# Changing a minibinder against YgiN

The target is the putative quinol monooxygenase YgiN from Pseudomonadota.

Target sequence: MIHVVAIITTEAGKRAEVLEAFAKIVPLVHAESGCIEYQPVTDADGAGSNQTPLGPDTFIVAEKWASMDELKAHSASDHMAEYARTVKGLIAGRKVHILN

Starting binder sequence: QPLSEEERERLKRRFARLMREGFRAQFRRLGLPVDEEAIEDFVEKYGPAFAKLSDDEQRSRLRNLERYLRELQ

A model of the two together, with the target as the first chain:
Amino acid sequence: MIHVVAIITTEAGKRAEVLEAFAKIVPLVHAESGCIEYQPVTDADGAGSNQTPLGPDTFIVAEKWASMDELKAHSASDHMAEYARTVKGLIAGRKVHILN
Amino acid sequence: QPLSEEERERLKRRFARLMREGFRAQFRRLGLPVDEEAIEDFVEKYGPAFAKLSDDEQRSRLRNLERYLRELQ
């Protein structure tokens, strides 16, 4: 079981546009071998003072993969490459934590 | 066993249907307006790529998509 936390910071005001592009590839990722969880997430409402906000220009992709090889194949997929082309210039930062 | 042409066409239609359902679900979950024209453009883009996959890969992707959509219910 491989856990991934991808922290994506967009250029200011661009998060909705990036999420639209990302939402298009989510079903394709779930079709991949070894995908167990894959969901873009943003700040929840109603959490109160327990929440450290991501803010309006950040989202997280919460992922689980059955193996490292399958995660690597995901990273090399055509739909991930197409996503990267679509959002080129809209991403200010990306931090990816690969965990077990 | 190799798939017949009729079976391959049926799998292509099933892939397109499941992709549309997954698309709509993600747009709704993220609070994005559901744009049916964008959904159709995307299905047209990835439908041919699916059709070029081997029979086993097509079956595997459909099983994974069906599982994903069941979990969304």

All structures and binding outcomes here are computed predictions, untested by experiment.

## Leu30→Met/Asn64→Met

Is the Leu30→Met/Asn64→Met mutant predicted to bind more tightly or more loosely than the starting binder?

Far more loosely, so the starting binder remains the parent sequence, the best design so far. In binder helix 3, Asn64 hydrogen-bonds to the backbone of target Ala31 and Glu32, which methionine's side chain cannot do. In helix 1, Met30 keeps leucine's contacts and adds target Leu19. The lost hydrogen bonds seem the likelier cause, though the changes are not separated.

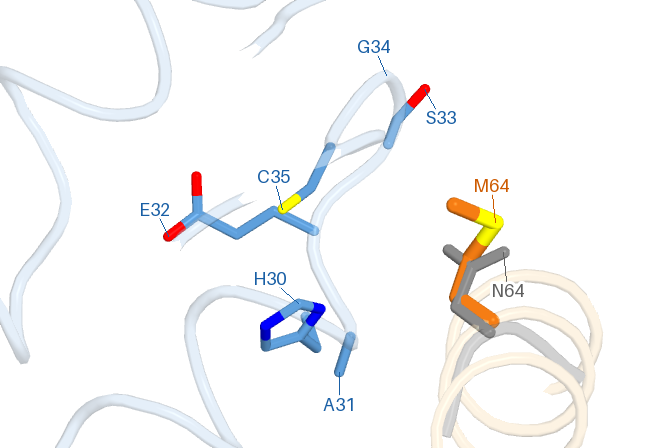
Asn64→Met near target Ala31 and Glu32, with the old side chain gray, the new one orange and target residues blue. In every panel, a dashed line is a polar contact in that particular model; the text goes by what most predictions agree on, which may be fewer bonds.

## Arg61→Val/Leu65→Tyr

Is Arg61→Val/Leu65→Tyr neutral as far as predicted binding goes?

No, it is very detrimental, and the parent sequence stands. In helix 3, Val61 still meets target Ala31, but Tyr65 trades leucine's contacts with target Pro27 and Ala31 for His30. Binder Met19 also loses target Pro27 and Leu28. The larger ring may shift how the binder sits, although either change could be responsible.

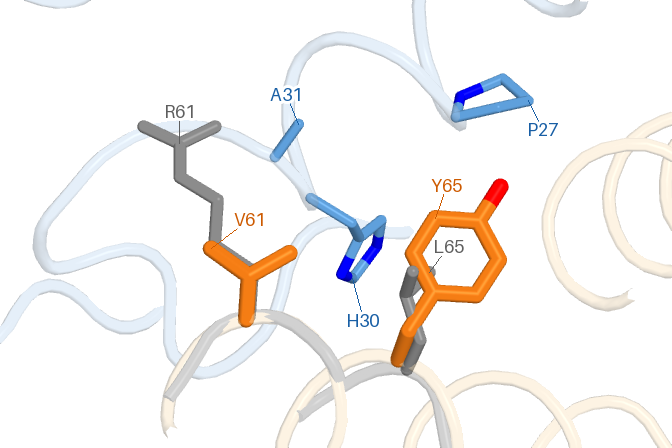
Arg61→Val/Leu65→Tyr near target Pro27, His30 and Ala31, with the old binder laid onto the new pose.

## Tyr68→Glu

What does Tyr68→Glu do to predicted affinity?

It reduces it sharply, and the change is dropped. Tyr68, in helix 3, lies against target Pro27 and His30, whereas glutamate keeps only His30. Binder Asn64 also loses its hydrogen bond to target Ala31. Aromatic rings stack well on proline, and a smaller, charged side chain is probably a poor substitute.

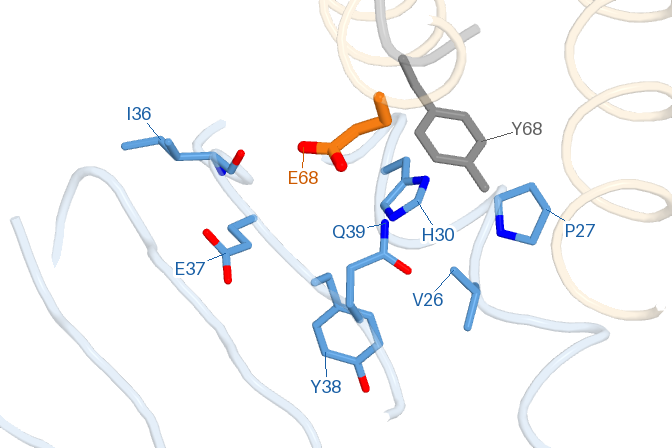
Tyr68→Glu beside target Val26, Pro27 and His30.

## Phe23→Trp

Compared with the parent sequence, does Phe23→Trp improve modelled binding?

Yes, modelled binding improves, and Trp23 is carried forward. In helix 1, phenylalanine rests against target Lys24. Tryptophan keeps that contact, reaches target Pro27 and hydrogen-bonds to the Lys24 backbone, using a ring NH that phenylalanine lacks. These additions may help, though they do not show that the position needs a ring.

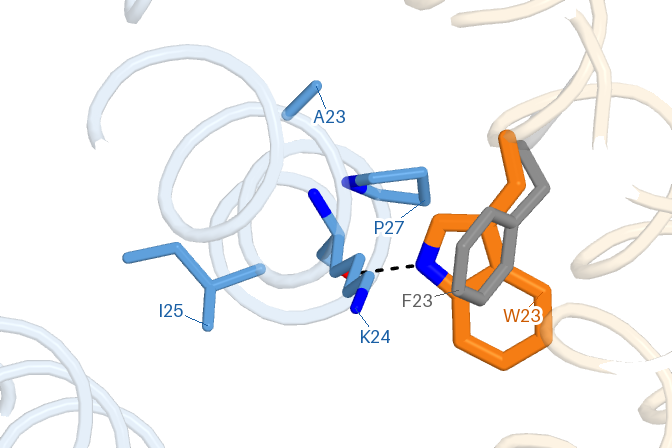
Phe23→Trp beside target Lys24 and Pro27.

## Gln26→Met

Does the Gln26→Met mutant retain less predicted affinity than the parent sequence?

Yes, much less, so glutamine stays. In helix 1, Gln26 touches target Ala23 and Val26 and hydrogen-bonds to Gln39. Methionine adds target Pro40 but gives up that bond, while binder Arg29 moves from target Gln39 to the Pro40 backbone. Losing the links to Gln39 may be what costs this particular design.

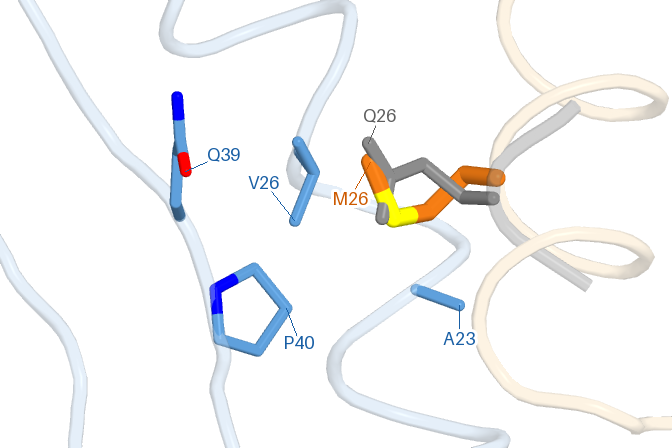
Gln26→Met among target Ala23, Val26, Gln39 and Pro40.

## Ala38→Gly/Tyr68→Trp

Does Ala38→Gly/Tyr68→Trp reduce how well the binder is expected to hold the target?

No, the predicted hold becomes firmer, and both changes join the parent sequence. Trp68 keeps tyrosine's contacts with target Pro27 and His30, extends to Val26 and hydrogen-bonds to His30. In helix 2, Gly38 grazes target Lys24, where alanine has no lasting contact, and binder Asp35 gains a salt bridge to that lysine. The broader ring and the new charge pair could both contribute, so neither change gets sole credit.

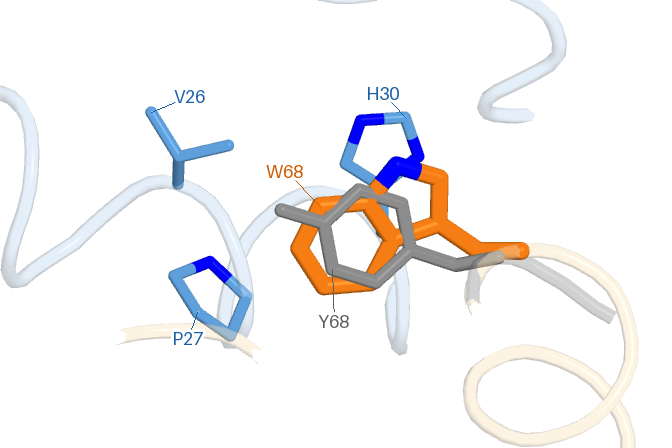
Tyr68→Trp against target Val26, Pro27 and His30.

## Tyr46→Gly

Is the Tyr46→Gly mutant computed to bind more tightly or more loosely than the parent sequence?

Much more loosely, and it is set aside. Tyr46, in helix 2, covers target Leu28 and His79. Glycine has no side chain to do so, and neighbouring binder Lys45 loses its salt bridge to target Glu82. The tyrosine appears to anchor this part of the interface.

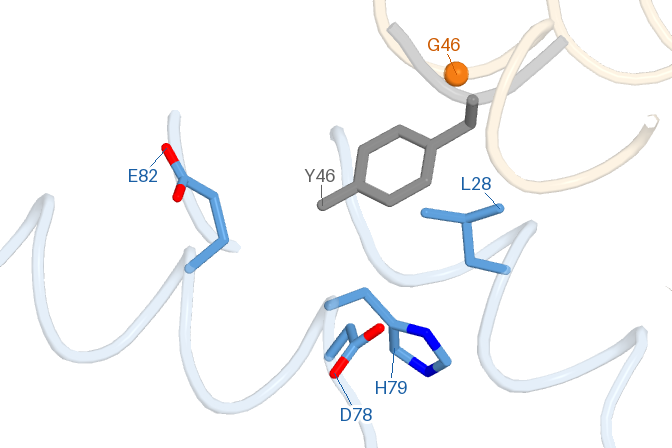
Tyr46→Gly near target Leu28, His79 and Glu82.

## Gln26→Met with Gly38 and Trp68 present

Is Gln26→Met neutral for predicted binding in the current parent sequence?

Yes, about neutral, and it is not adopted. Methionine again gives up the hydrogen bond to target Gln39 and lies against Ala23, Val26 and Pro40. The contacts do not explain why a similar exchange is so costly in the earlier parent sequence, but a change's effect evidently can depend on the rest of the binder.

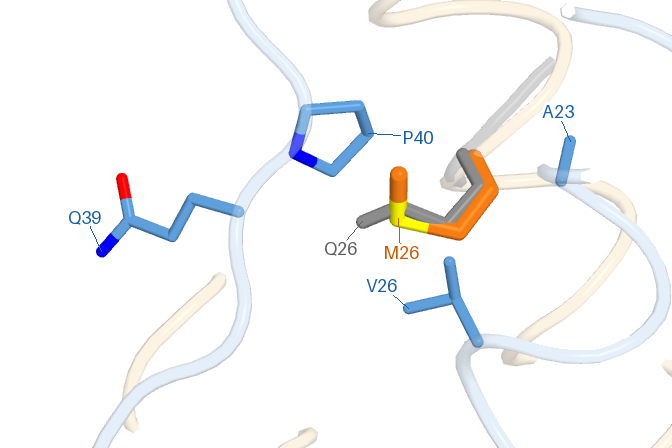
Gln26→Met beside target Ala23, Val26, Gln39 and Pro40.

## Arg29→Thr/Asn64→Ser

What does Arg29→Thr/Asn64→Ser do to computed affinity?

It reduces it, and neither change is kept. Arg29, in helix 1, lies along target Gln39 and hydrogen-bonds to the Pro40 backbone, while threonine only brushes Gln39. Ser64 loses asparagine's bonds to the backbone of target Ala31 and Glu32 and just grazes His30. Both replacements are polar but may be too short, and their effects cannot be separated.

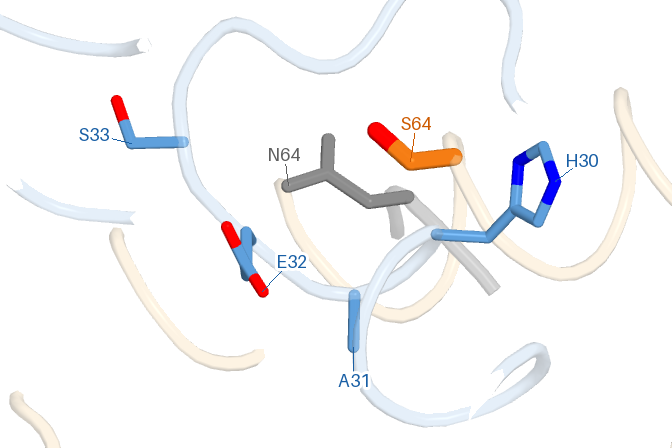
Asn64→Ser near target His30, Ala31 and Glu32.

## Tyr46→Glu/Arg61→Asn

Does Tyr46→Glu/Arg61→Asn improve on the parent sequence's predicted binding?

No, predicted binding declines, and the mutant is dropped. Glu46 still touches target Leu28 but loses His79. Asn61 keeps arginine's contact with target Ala31 and adds a hydrogen bond to its backbone. A carboxylate may be unwelcome near target Asp78 and Glu82, but either change could account for the decline.

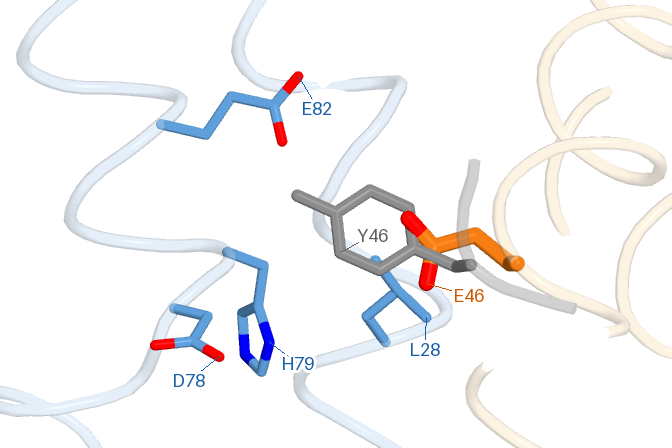
Tyr46→Glu among target Leu28, Asp78, His79 and Glu82.

## Leu32→Val

Is the Leu32→Val mutant expected to retain less affinity than the parent sequence?

Yes, far less, so leucine stays. From the loop after helix 1, Leu32 nestles against target Leu19 and Glu20. Valine only skims these residues and Ala16. It is also hydrophobic, but shorter and branched closer to the backbone, which suggests that this patch calls for reach.

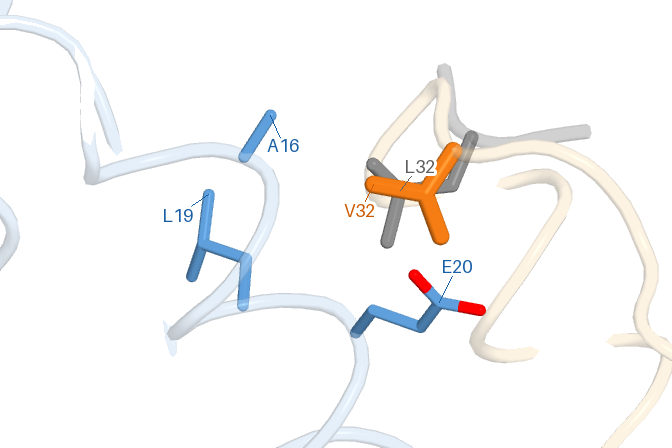
Leu32→Val facing target Ala16, Leu19 and Glu20.

## Trp68→Leu

Does Trp68→Leu reduce the binder's modelled hold on the target?

Yes, the modelled hold is reduced, and tryptophan remains. Leucine touches target His30 but cannot hydrogen-bond to it through its side chain, and it loses Val26 and Pro27. Binder Asn64 also shifts from target Ala31 to the backbone of His30 and Cys35. Hydrophobicity alone apparently cannot replace a broad, flat ring.

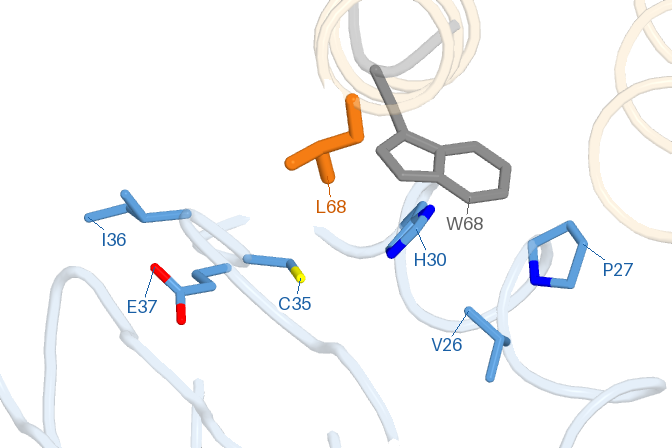
Trp68→Leu beside target Val26, Pro27 and His30.

## Leu32→Phe

Does Leu32→Phe make predicted binding tighter or looser?

Neither; it is about the same, and the parent sequence is unchanged. Phenylalanine keeps target Leu19 and Glu20 and adds Ala16. Losses elsewhere, including the salt bridge from binder Asp35 to target Lys24, may offset that gain. This loop position seems to tolerate a larger side chain better than a smaller one.

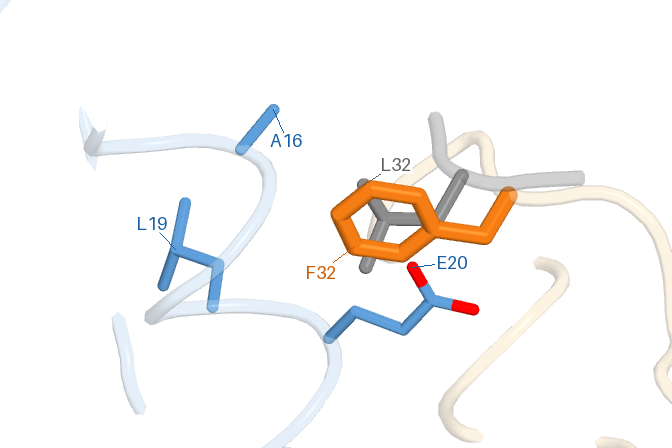
Leu32→Phe facing target Ala16, Leu19 and Glu20.

## Arg61→Phe

Is Arg61→Phe a neutral change for computed binding?

No, it is strongly detrimental, so arginine stays. Both side chains touch target Ala31, so the local contacts do not explain the result. Farther off, binder Met19 loses target Leu28, and binder Trp23 loses target Pro27 and its bond to the Lys24 backbone. The rigid ring may disturb how helix 1 sits.

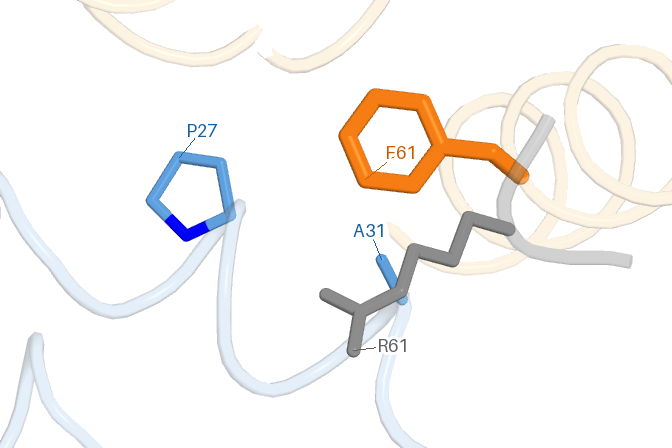
Arg61→Phe near target Pro27 and Ala31.

## Asn64→His

What happens to predicted affinity with Asn64→His?

It falls, and the change is not kept. Histidine touches target His30 and Ile36 and hydrogen-bonds to His30 and the Cys35 backbone, but abandons the backbone of Ala31 and Glu32. Binder Trp23 and Gln26 also lose their hydrogen bonds to the target. The new bonds apparently do not make up for the arrangement that asparagine's compact amide allows.

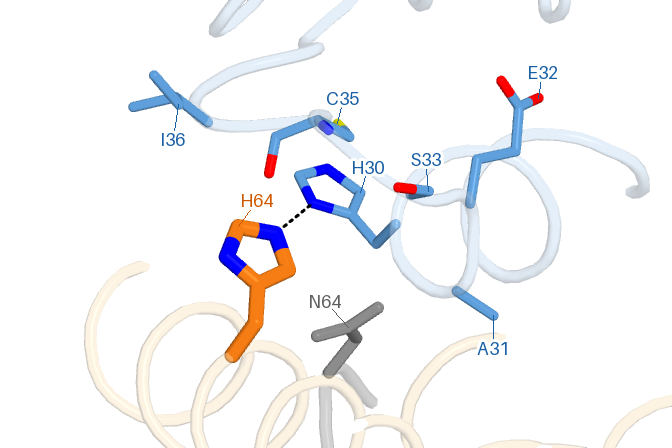
Asn64→His among target His30, Ala31, Glu32, Cys35 and Ile36.

## Gly38→Tyr

Compared with the parent sequence, does the Gly38→Tyr mutant have improved predicted binding?

No, it declines, and glycine remains. Despite its size, tyrosine makes only glancing contact with target Glu20 and Lys24. Binder Asp35 no longer sits near the like charge of target Glu20, but it also loses its salt bridge to Lys24. That bridge is absent with alanine too, so glycine may leave the room or flexibility it needs.

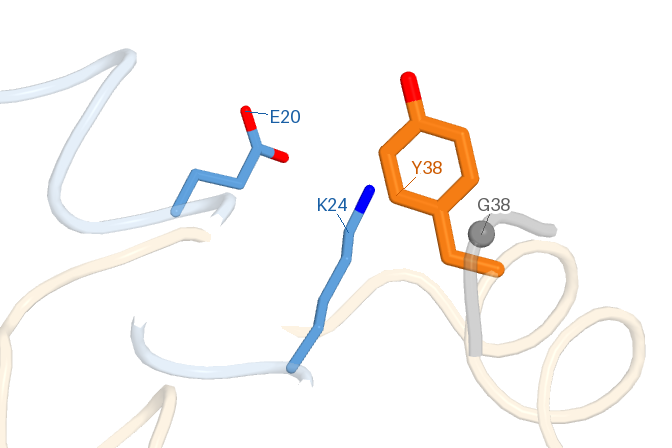
Gly38→Tyr near target Glu20 and Lys24.

## Trp68→Arg

Does the Trp68→Arg mutant retain less computed affinity than the parent sequence?

Yes, it retains less, and it is set aside. Arginine keeps target His30 and reaches Ile36, hydrogen-bonding to its backbone, but gives up Val26, Pro27 and the bond to His30. Like glutamate and leucine here, it leaves Pro27, which supports the inference that an aromatic face suits this surface.

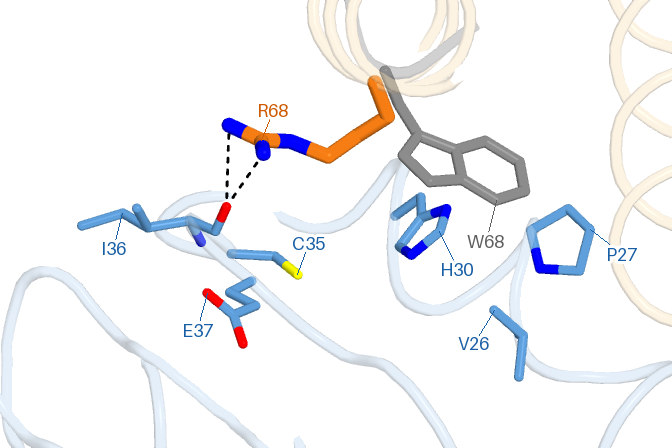
Trp68→Arg beside target Val26, Pro27, His30 and Ile36.

## Trp23→Gly

Does Trp23→Gly reduce how well the binder is predicted to hold the target?

No, the predicted hold becomes firmer, and Gly23 is carried forward. Glycine only brushes target Ala23 and Pro27, losing tryptophan's packing and its bond to the Lys24 backbone. Meanwhile binder Lys45 settles against target Glu82, binder Tyr46 hydrogen-bonds to that glutamate, and binder Asp35 is no longer close to target Glu20. Removing the ring may let helix 2 seat better. Since both tryptophan and glycine improve on their predecessors, size alone cannot explain this position.

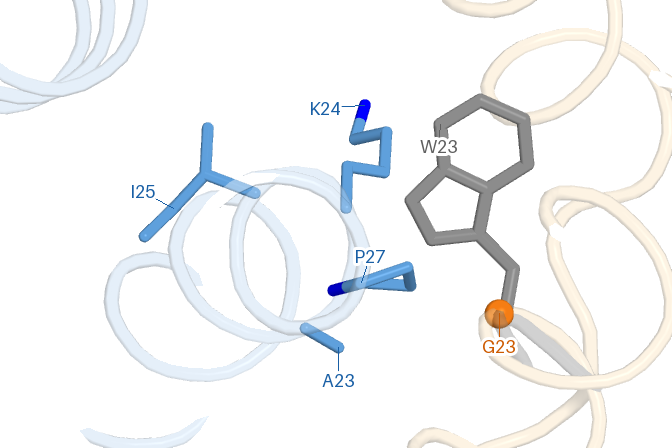
Trp23→Gly near target Ala23, Lys24 and Pro27.

## What does this target want from a binder?

The best design overall carries Phe23→Gly/Ala38→Gly/Tyr68→Trp and is predicted to bind far better than the starting binder, with a confidently modelled interface.

Final binder sequence: QPLSEEERERLKRRFARLMREGGRAQFRRLGLPVDEEGIEDFVEKYGPAFAKLSDDEQRSRLRNLERWLRELQ

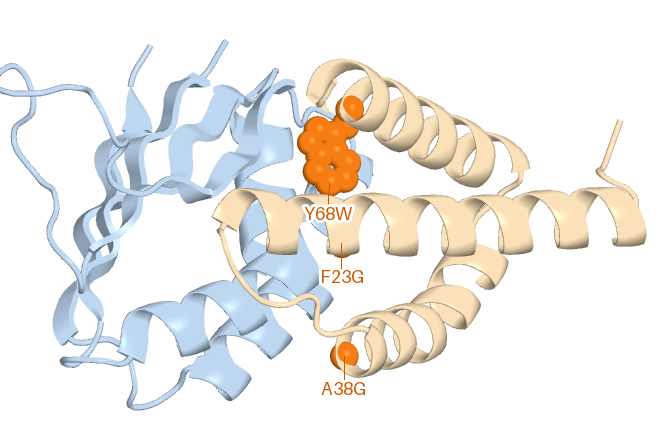
The final complex, with the target pale blue, the binder pale orange and side chains that differ from the start as orange spheres.

The predictions favor a binder that covers the target's helical surface from Leu19 to Ala31. Three binder positions stand out for packing: an aromatic ring at 68, with tryptophan spanning target Val26, Pro27 and His30; tyrosine at 46, against target Leu28 and His79; and leucine or phenylalanine at 32, reaching target Leu19 and Glu20. Binder Met19, Phe27, Leu30, Phe42 and Leu65 fill in the interface, though none is changed alone.

Among polar residues, the predictions favor binder Asn64, bonded to the backbone of target Ala31 and Glu32, and keeping binder Arg61. Binder Gln26, bonded to target Gln39, matters in one background but little in another. The best design also pairs binder Asp35 with target Lys24 and binder Lys45 with target Glu82.

The predictions disfavor shortening the binder's side chains at 32 or 46, replacing the ring at 68 with a charged or aliphatic group, and placing phenylalanine at 61 or tyrosine at 38. At 23 and 38 the favored design has glycine, which suggests that leaving room for other contacts can be worth more than making one directly.